An aspartate just before the C-terminus marks this site on L-cysteine desulfidase from Mucilaginibacter, a surface that mixes acidic and hydrophobic side chains. The binder is an antibody Fv. All structures and binding effects are computed with a model rather than measured.

Target: MTLEDFVNVIDDVDEDMIIFQKDNLSIGAEVALFDGEDNVNGVLIKNGVRYVYLLEVFIAKEFINDYVNSLAVKPGSAEIALRLFQYAINDA

Starting design: VH: EVQLVESGAEVKKPGASVKVSCKASGYTFTDYSITWVRQAPGQGLEWMGWITSGDGDTNYAQRLQGRVTMTTDTSTSTAYMELRSLRSDDTAVYYCARVNLVNRYRAKRRFDPWGQGTLVTVSS VL: DIQMTQSPSSLSASVGDRVTITCRASQSISRLLNWYQQKPGKAPKLLISAASILQSGVPSRFSGSGSGTDFTLTISSLQPDDFATYYCQQSHRGIYTFGQGTKLEIK

Structure prediction before any mutation:
Amino acid sequence: MTLEDFVNVIDDVDEDMIIFQKDNLSIGAEVALFDGEDNVNGVLIKNGVRYVYLLEVFIAKEFINDYVNSLAVKPGSAEIALRLFQYAINDA
Amino acid sequence: EVQLVESGAEVKKPGASVKVSCKASGYTFTDYSITWVRQAPGQGLEWMGWITSGDGDTNYAQRLQGRVTMTTDTSTSTAYMELRSLRSDDTAVYYCARVNLVNRYRAKRRFDPWGQGTLVTVSS
Amino acid sequence: DIQMTQSPSSLSASVGDRVTITCRASQSISRLLNWYQQKPGKAPKLLISAASILQSGVPSRFSGSGSGTDFTLTISSLQPDDFATYYCQQSHRGIYTFGQGTKLEIK
Repeated sequence: MTLEDFVNVIDDVDEDMIIFQKDNLSIGAEVALFDGEDNVNGVLIKNGVRYVYLLEVFIAKEFINDYVNSLAVKPGSAEIALRLFQYAINDA
Repeated sequence: EVQLVESGAEVKKPGASVKVSCKASGYTFTDYSITWVRQAPGQGLEWMGWITSGDGDTNYAQRLQGRVTMTTDTSTSTAYMELRSLRSDDTAVYYCARVNLVNRYRAKRRFDPWGQGTLVTVSS
Repeated sequence: DIQMTQSPSSLSASVGDRVTITCRASQSISRLLNWYQQKPGKAPKLLISAASILQSGVPSRFSGSGSGTDFTLTISSLQPDDFATYYCQQSHRGIYTFGQGTKLEIK
């Protein structure tokens, strides 16, 4: 699933999960959700596949709510996903 | 045991510079950032900036831009904060503290542990 | 920058009292707020992270709550060791800001 796909189903995602991306962080990279351990490195290896930390789900839920509520018209899921990704990688 | 030990108290005149050291032990220095916080007598905590211990990336409080420089020496696990063009209102206790790297596990970004503090007195 | 406003600035209370200290952020910070205790002559000590997570060794009479812009620190039954200054600090953005502090004094 992509980050855009995640945005469309985020209300049903367990907020205690963590968003990871396969191999590298990018807007189009595959998203996976893990009940991840605390790890300062931000990398998990699952069945030989490398996953890189993007953001905690509870933070993503709150960011999306705040972003959408700041706008007169709800943006499309692709725009939300892009803004979420930029927020996650740029500490802004 | 994770520890941050700061250099000793300093007395300076206006216009001088001060450089405070913060030696870390008990953890992998390059996996974290060091932040600096100061506290004037009887006042609250003022964030000064952070430095990422591994790559030396910095972010300074806007009020201090141009007067502060933060550096690290990874071979000695030591962070440094230099404040230039000192004024009497720079009299404060200067703390270092450990914080997770910026843009990693946002819910883990907290200042723990802290150094013991370094009193810097600026008087004519 | 995200401004953090604490209230009250100071508070007098007796041993056994329930004490509540509030912190308000100028914009939403999710649950990304820390609470610190500072006694005279000492470095601050982390009490609570992520609005509500007690640090190891912190007594269970301390609790934190809130999300978004409004946060509280509560001491359910005040003890002599709890007279100190308390600070909130946002951890949402890489420009960290503190509230101005709340001095808790013995009545």

Numbering is sequential along each chain. H: and L: mark the binder's heavy and light chains, and unprefixed residues belong to the target. In the starting design, H:Arg106 and H:Arg109 of CDR-H3 form salt bridges with that aspartate, Asp91, while CDR-L1 lies along the helix bearing Phe58, Ile59, Glu62 and Asp66. Each variant is built on and compared with the reference, the best design so far.

## Variant 1

H:N100K/L:S30G is predicted to weaken binding. In the reference, H:Asn100 has no stable target contact, whereas L:Ser30 hydrogen-bonds to Glu62 and rests against it. Glycine may forfeit that interaction, but the variant cannot be placed reliably on the target.

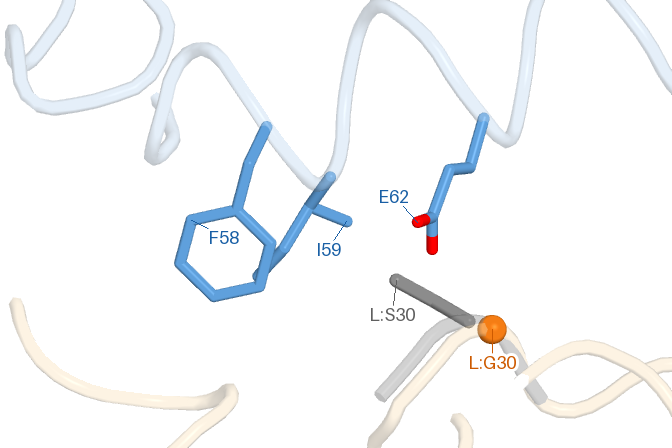
L:S30G overlaid on the reference pose, with the old side chain gray, the new residue orange, and target Phe58, Ile59 and Glu62 blue. Each close-up shows one of several predicted models, with close polar atoms joined by dashes; the text follows the consensus of the predictions, so the two can differ.

## Variant 2

With H:Y105V/H:R106S/L:R93F, the Fv is expected to bind more loosely. H:Tyr105 originally covers Ile18, Asn39 and Tyr53, H:Arg106 lies against Leu55, Ile59 and Tyr87, and L:Arg93 hydrogen-bonds to the Ala92 backbone. The new contacts are uncertain, although shortening two central side chains probably sacrifices packing.

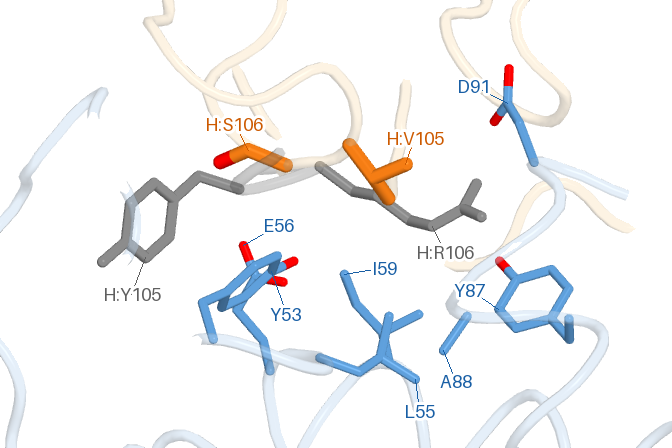
H:Y105V/H:R106S overlaid on the reference pose near Tyr53, Leu55, Tyr87 and Asp91.

## Variant 3

Under H:Y32H/H:K108I, the modelled interaction is disfavoured. Neither original residue, in CDR-H1 and CDR-H3 respectively, steadily touches the target, and no dependable complex emerges. Contacts do not explain this result.

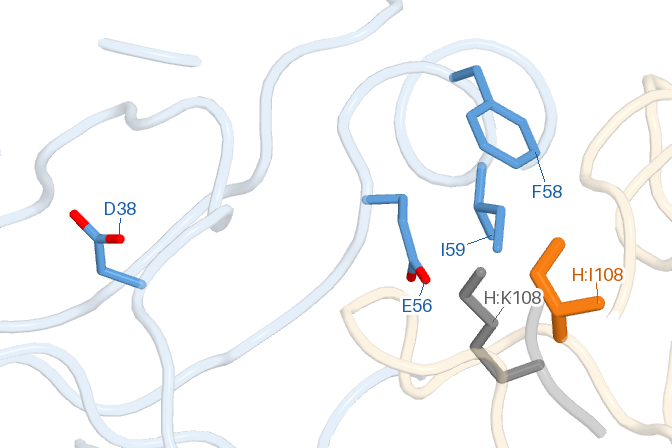
H:K108I with Glu56, Phe58 and Ile59.

## Variant 4

For H:D31G/H:N103Q, computed affinity is lower than for the reference. H:Asp31 only grazes Asn41, as H:Asn103 does Tyr53. With such marginal contacts and an unresolved variant pose, the cause is unclear.

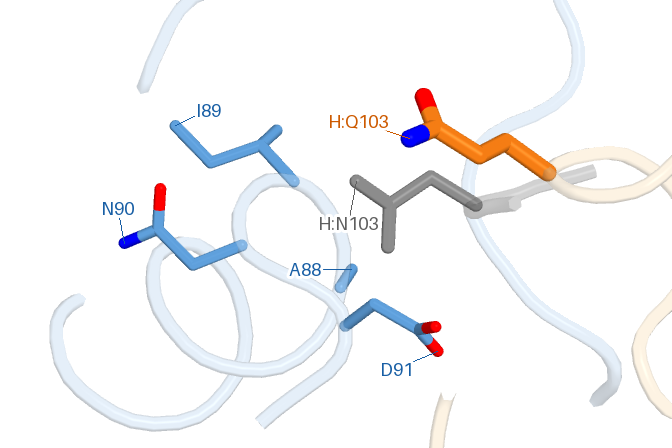
H:N103Q with Ala88, Ile89, Asn90 and Asp91.

## Variant 5

After H:R109D/L:S28D/L:S30R, the predicted interface is less stable. The original residues bond with Asp91, Asp66 and Glu62, respectively. The new geometry is uncertain, but both introduced aspartates would face target carboxylates, suggesting charge repulsion.

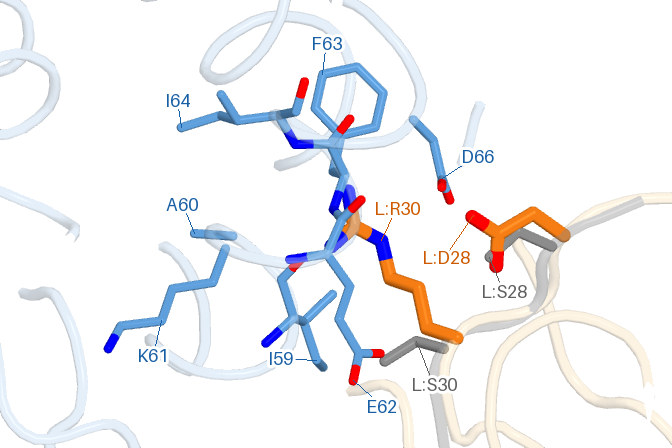
L:S28D/L:S30R overlaid on the reference pose beside Glu62, Phe63 and Asp66.

## Variant 6

The H:N100V/H:K108R/L:G94Y variant shows essentially unchanged predicted binding. Neither heavy-chain position engages the target before or after. In CDR-L3, L:Tyr94 keeps the backbone hydrogen bond to Asp91 and adds packing against Asp91 and Ala92. However, H:Arg106 loses its salt bridge and packing with Asp91, and L:Arg93 its bond to Ala92. Gains and losses may cancel, and the reference stays.

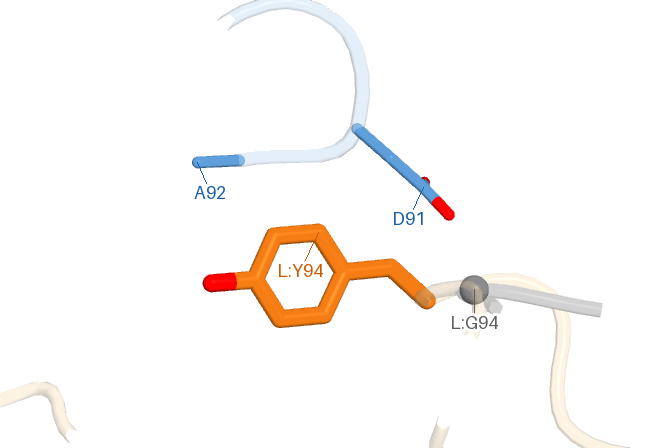
L:G94Y with Asp91 and Ala92.

## Variant 7

H:V102F/H:Y105F/L:R31H weakens binding in the model. In the reference, H:Val102 touches Asp91, H:Tyr105 sits against Ile18 and Tyr53, and L:Arg31 pairs with Glu15 and Glu62 while leaning on Phe58. Histidine, shorter and mostly neutral, would probably not sustain those salt bridges, though no trustworthy pose separates the three effects.

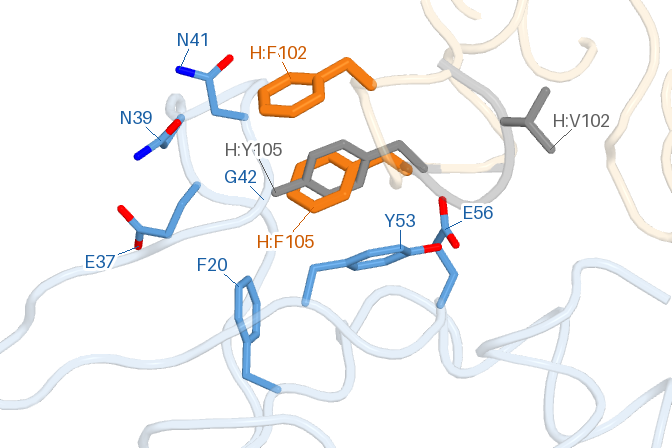
H:V102F/H:Y105F with Phe20, Asn39 and Tyr53.

## Variant 8

Carrying H:R109K/L:R31Q/L:G94I, the binder is predicted to hold the target more loosely. Its placement is undetermined. Glutamine removes the charge facing Glu15 and Glu62, while the shorter lysine and branched isoleucine alter two partners of Asp91. Any of these could contribute.

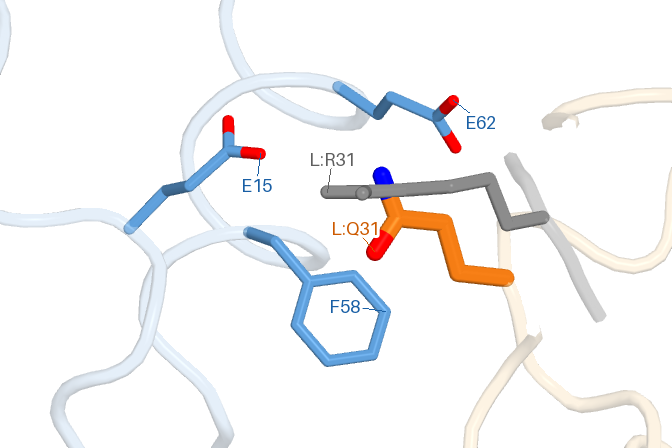
L:R31Q with Glu15, Phe58 and Glu62.

## Variant 9

Under H:R104S/H:R106E, association is expected to be disfavoured. H:Arg104 only brushes Asn41, Gly42 and Tyr53, whereas H:Arg106 is extensively engaged. Reversing its charge beside Asp91 is the likelier cause, although the model settles on no clear arrangement.

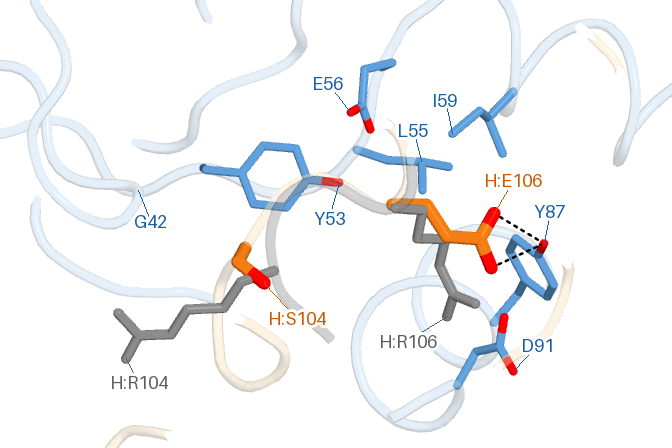
H:R104S/H:R106E with Gly42, Tyr53, Glu56 and Asp91.

## Variant 10

For H:R106K/L:S30I, predicted affinity is higher, and this variant becomes the reference. H:Lys106 retains the Asp91 salt bridge, the backbone hydrogen bonds to Tyr53 and Glu56, and packing against Leu55, Ile59 and Tyr87, but drops the bond to the Tyr87 backbone. L:Ile30 gives up hydrogen bonding to Glu62 and extends its packing to Phe63.

Elsewhere, H:Asn103 gains a backbone bond with Gly42, L:Ser67 and L:Gly94 lose hydrogen bonds, and L:Arg93 approaches the like-charged Arg83. Added nonpolar contact on the helix may outweigh these costs, but neither substitution is tested alone.

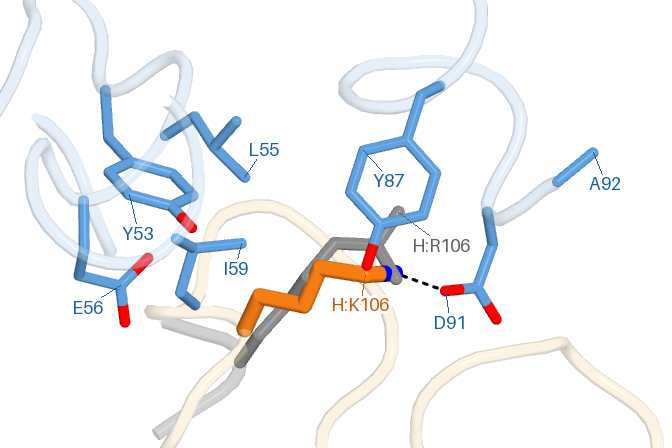
H:R106K with Leu55, Ile59, Tyr87 and Asp91.

## Variant 11

After H:R109T/L:S28T, the modelled interface is far less stable, with no well-defined binding mode. Threonine cannot replace the salt bridge from H:Arg109 to Asp91. That seems more consequential than the change at L:Ser28, which preserves a hydroxyl for Asp66.

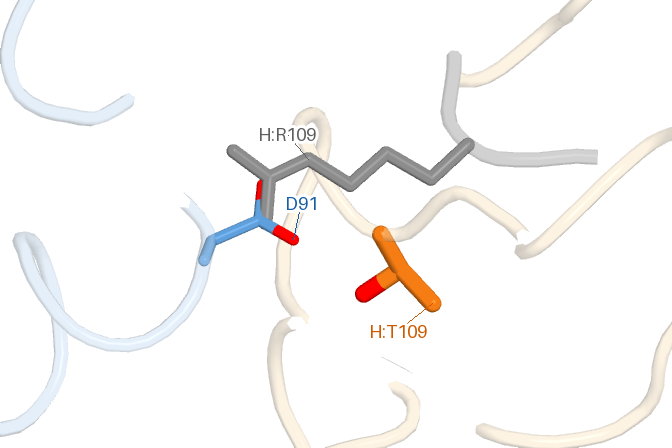
H:R109T with Asp91.

## Variant 12

The H:R109N/L:I30P/L:H92M variant shows much poorer computed binding. Asparagine removes a charge partner of Asp91, proline may distort CDR-L1 beside Glu62 and Phe63, and methionine replaces a ring that contacts Tyr87. Without a credible pose, these explanations remain tentative.

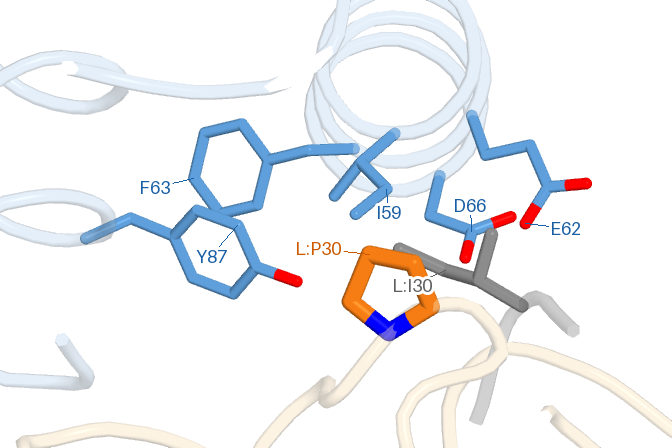
L:I30P with Ile59, Glu62 and Phe63.

## Variant 13

L:A50V/L:R93S/L:I95P greatly strengthens predicted binding, and all three substitutions are carried forward. In CDR-L2, L:Val50 reaches Phe58, where alanine made no lasting contact. L:Ser93 loses the bond to Ala92 and only skims the target, but removes the positive charge near Arg83. L:Pro95, like the isoleucine before it, makes no steady contact.

L:Tyr96 now meets Asp91, and H:Arg104 moves its hydrogen bond to the Asn41 backbone, while H:Asp31 and H:Asn103 lose theirs to Asn41 and Gly42. New packing, relieved repulsion and a stiffer CDR-L3 are all possible contributors.

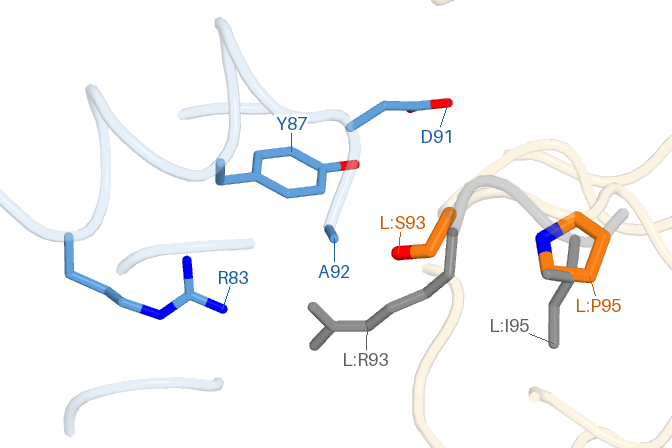
L:R93S/L:I95P with Arg83, Tyr87, Asp91 and Ala92.

## Variant 14

With H:D55N/H:Y105F/H:R110Y, the Fv is expected to bind more tightly and becomes the reference. H:Phe105 keeps Ile18 and Tyr53 and regains Asn39, while L:Arg31 recovers its salt bridge to Glu15. The other two positions have no persistent target contact before or after. The H:Tyr105 hydroxyl appears dispensable here, so the result for variant 7 may reflect its other substitutions or its different background.

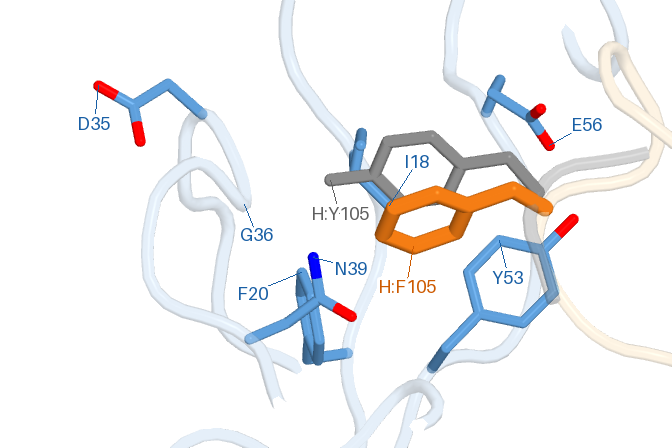
H:Y105F with Ile18, Asn39 and Tyr53.

## Variant 15

Under H:N103K/L:R31V/L:S52R, the computed interaction is disfavoured. H:Lys103 loses a faint contact with Tyr53. L:Val31 touches Glu62 instead of Glu15 and Phe58, and L:Arg52, at a previously unengaged position, takes over the Glu15 salt bridge. The pose shifts: CDR-H3 gains contacts with Gly42, Tyr87 and Ala88, but H:Lys106, L:Ile30 and L:Leu32 all leave Ile59. Relocating the salt bridge apparently does not compensate for the lost hydrophobic packing.

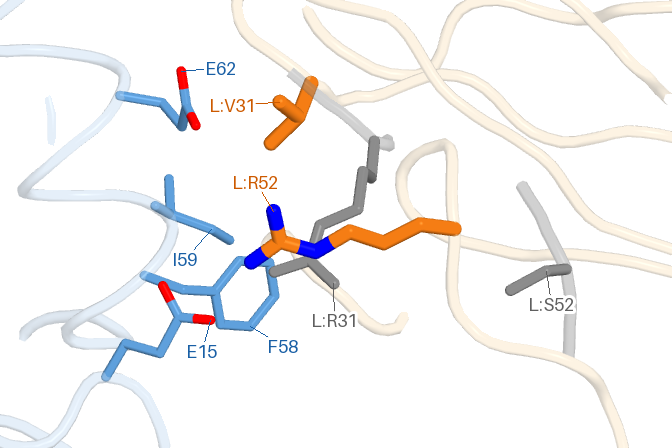
L:R31V/L:S52R with Glu15, Phe58, Ile59 and Glu62.

## Final design and site preferences

Variant 14 is the best overall, with far better predicted binding than the start. It carries H:D55N/H:Y105F/H:R106K/H:R110Y and L:S30I/L:A50V/L:R93S/L:I95P.

Final design: VH: EVQLVESGAEVKKPGASVKVSCKASGYTFTDYSITWVRQAPGQGLEWMGWITSGNGDTNYAQRLQGRVTMTTDTSTSTAYMELRSLRSDDTAVYYCARVNLVNRFKAKRYFDPWGQGTLVTVSS VL: DIQMTQSPSSLSASVGDRVTITCRASQSIIRLLNWYQQKPGKAPKLLISVASILQSGVPSRFSGSGSGTDFTLTISSLQPDDFATYYCQQSHSGPYTFGQGTKLEIK

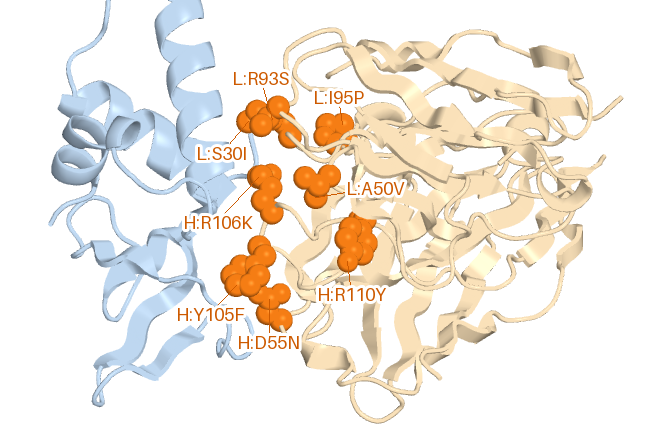
The final complex, with the target pale blue, the binder pale orange and substituted side chains as orange spheres.

Because substitutions always come in groups, individual preferences are inferred. The predictions favour long cationic side chains facing Asp91: H:Arg109, and H:Lys106, which also lies against Leu55, Ile59 and Tyr87. They favour an aromatic ring, H:Phe105, over Ile18 and Tyr53, and nonpolar cover for Phe58, Ile59 and Phe63 from L:Ile30, L:Leu32 and L:Val50. L:Arg31 supplies both charge for Glu15 and packing for Phe58, while L:Ser28 and L:His92 provide hydrogen bonds to Asp66 and Tyr87. Near Arg83, the small neutral L:Ser93 appears suitable.

The predictions argue against acidic residues opposite Asp91 or Asp66, short side chains in place of H:Phe105 or H:Lys106, glycine or proline in place of L:Ile30, and changes that uncover Ile59. Every variant that replaces H:Arg109 or L:Arg31 is predicted to bind less well, including the one that keeps the charge with lysine.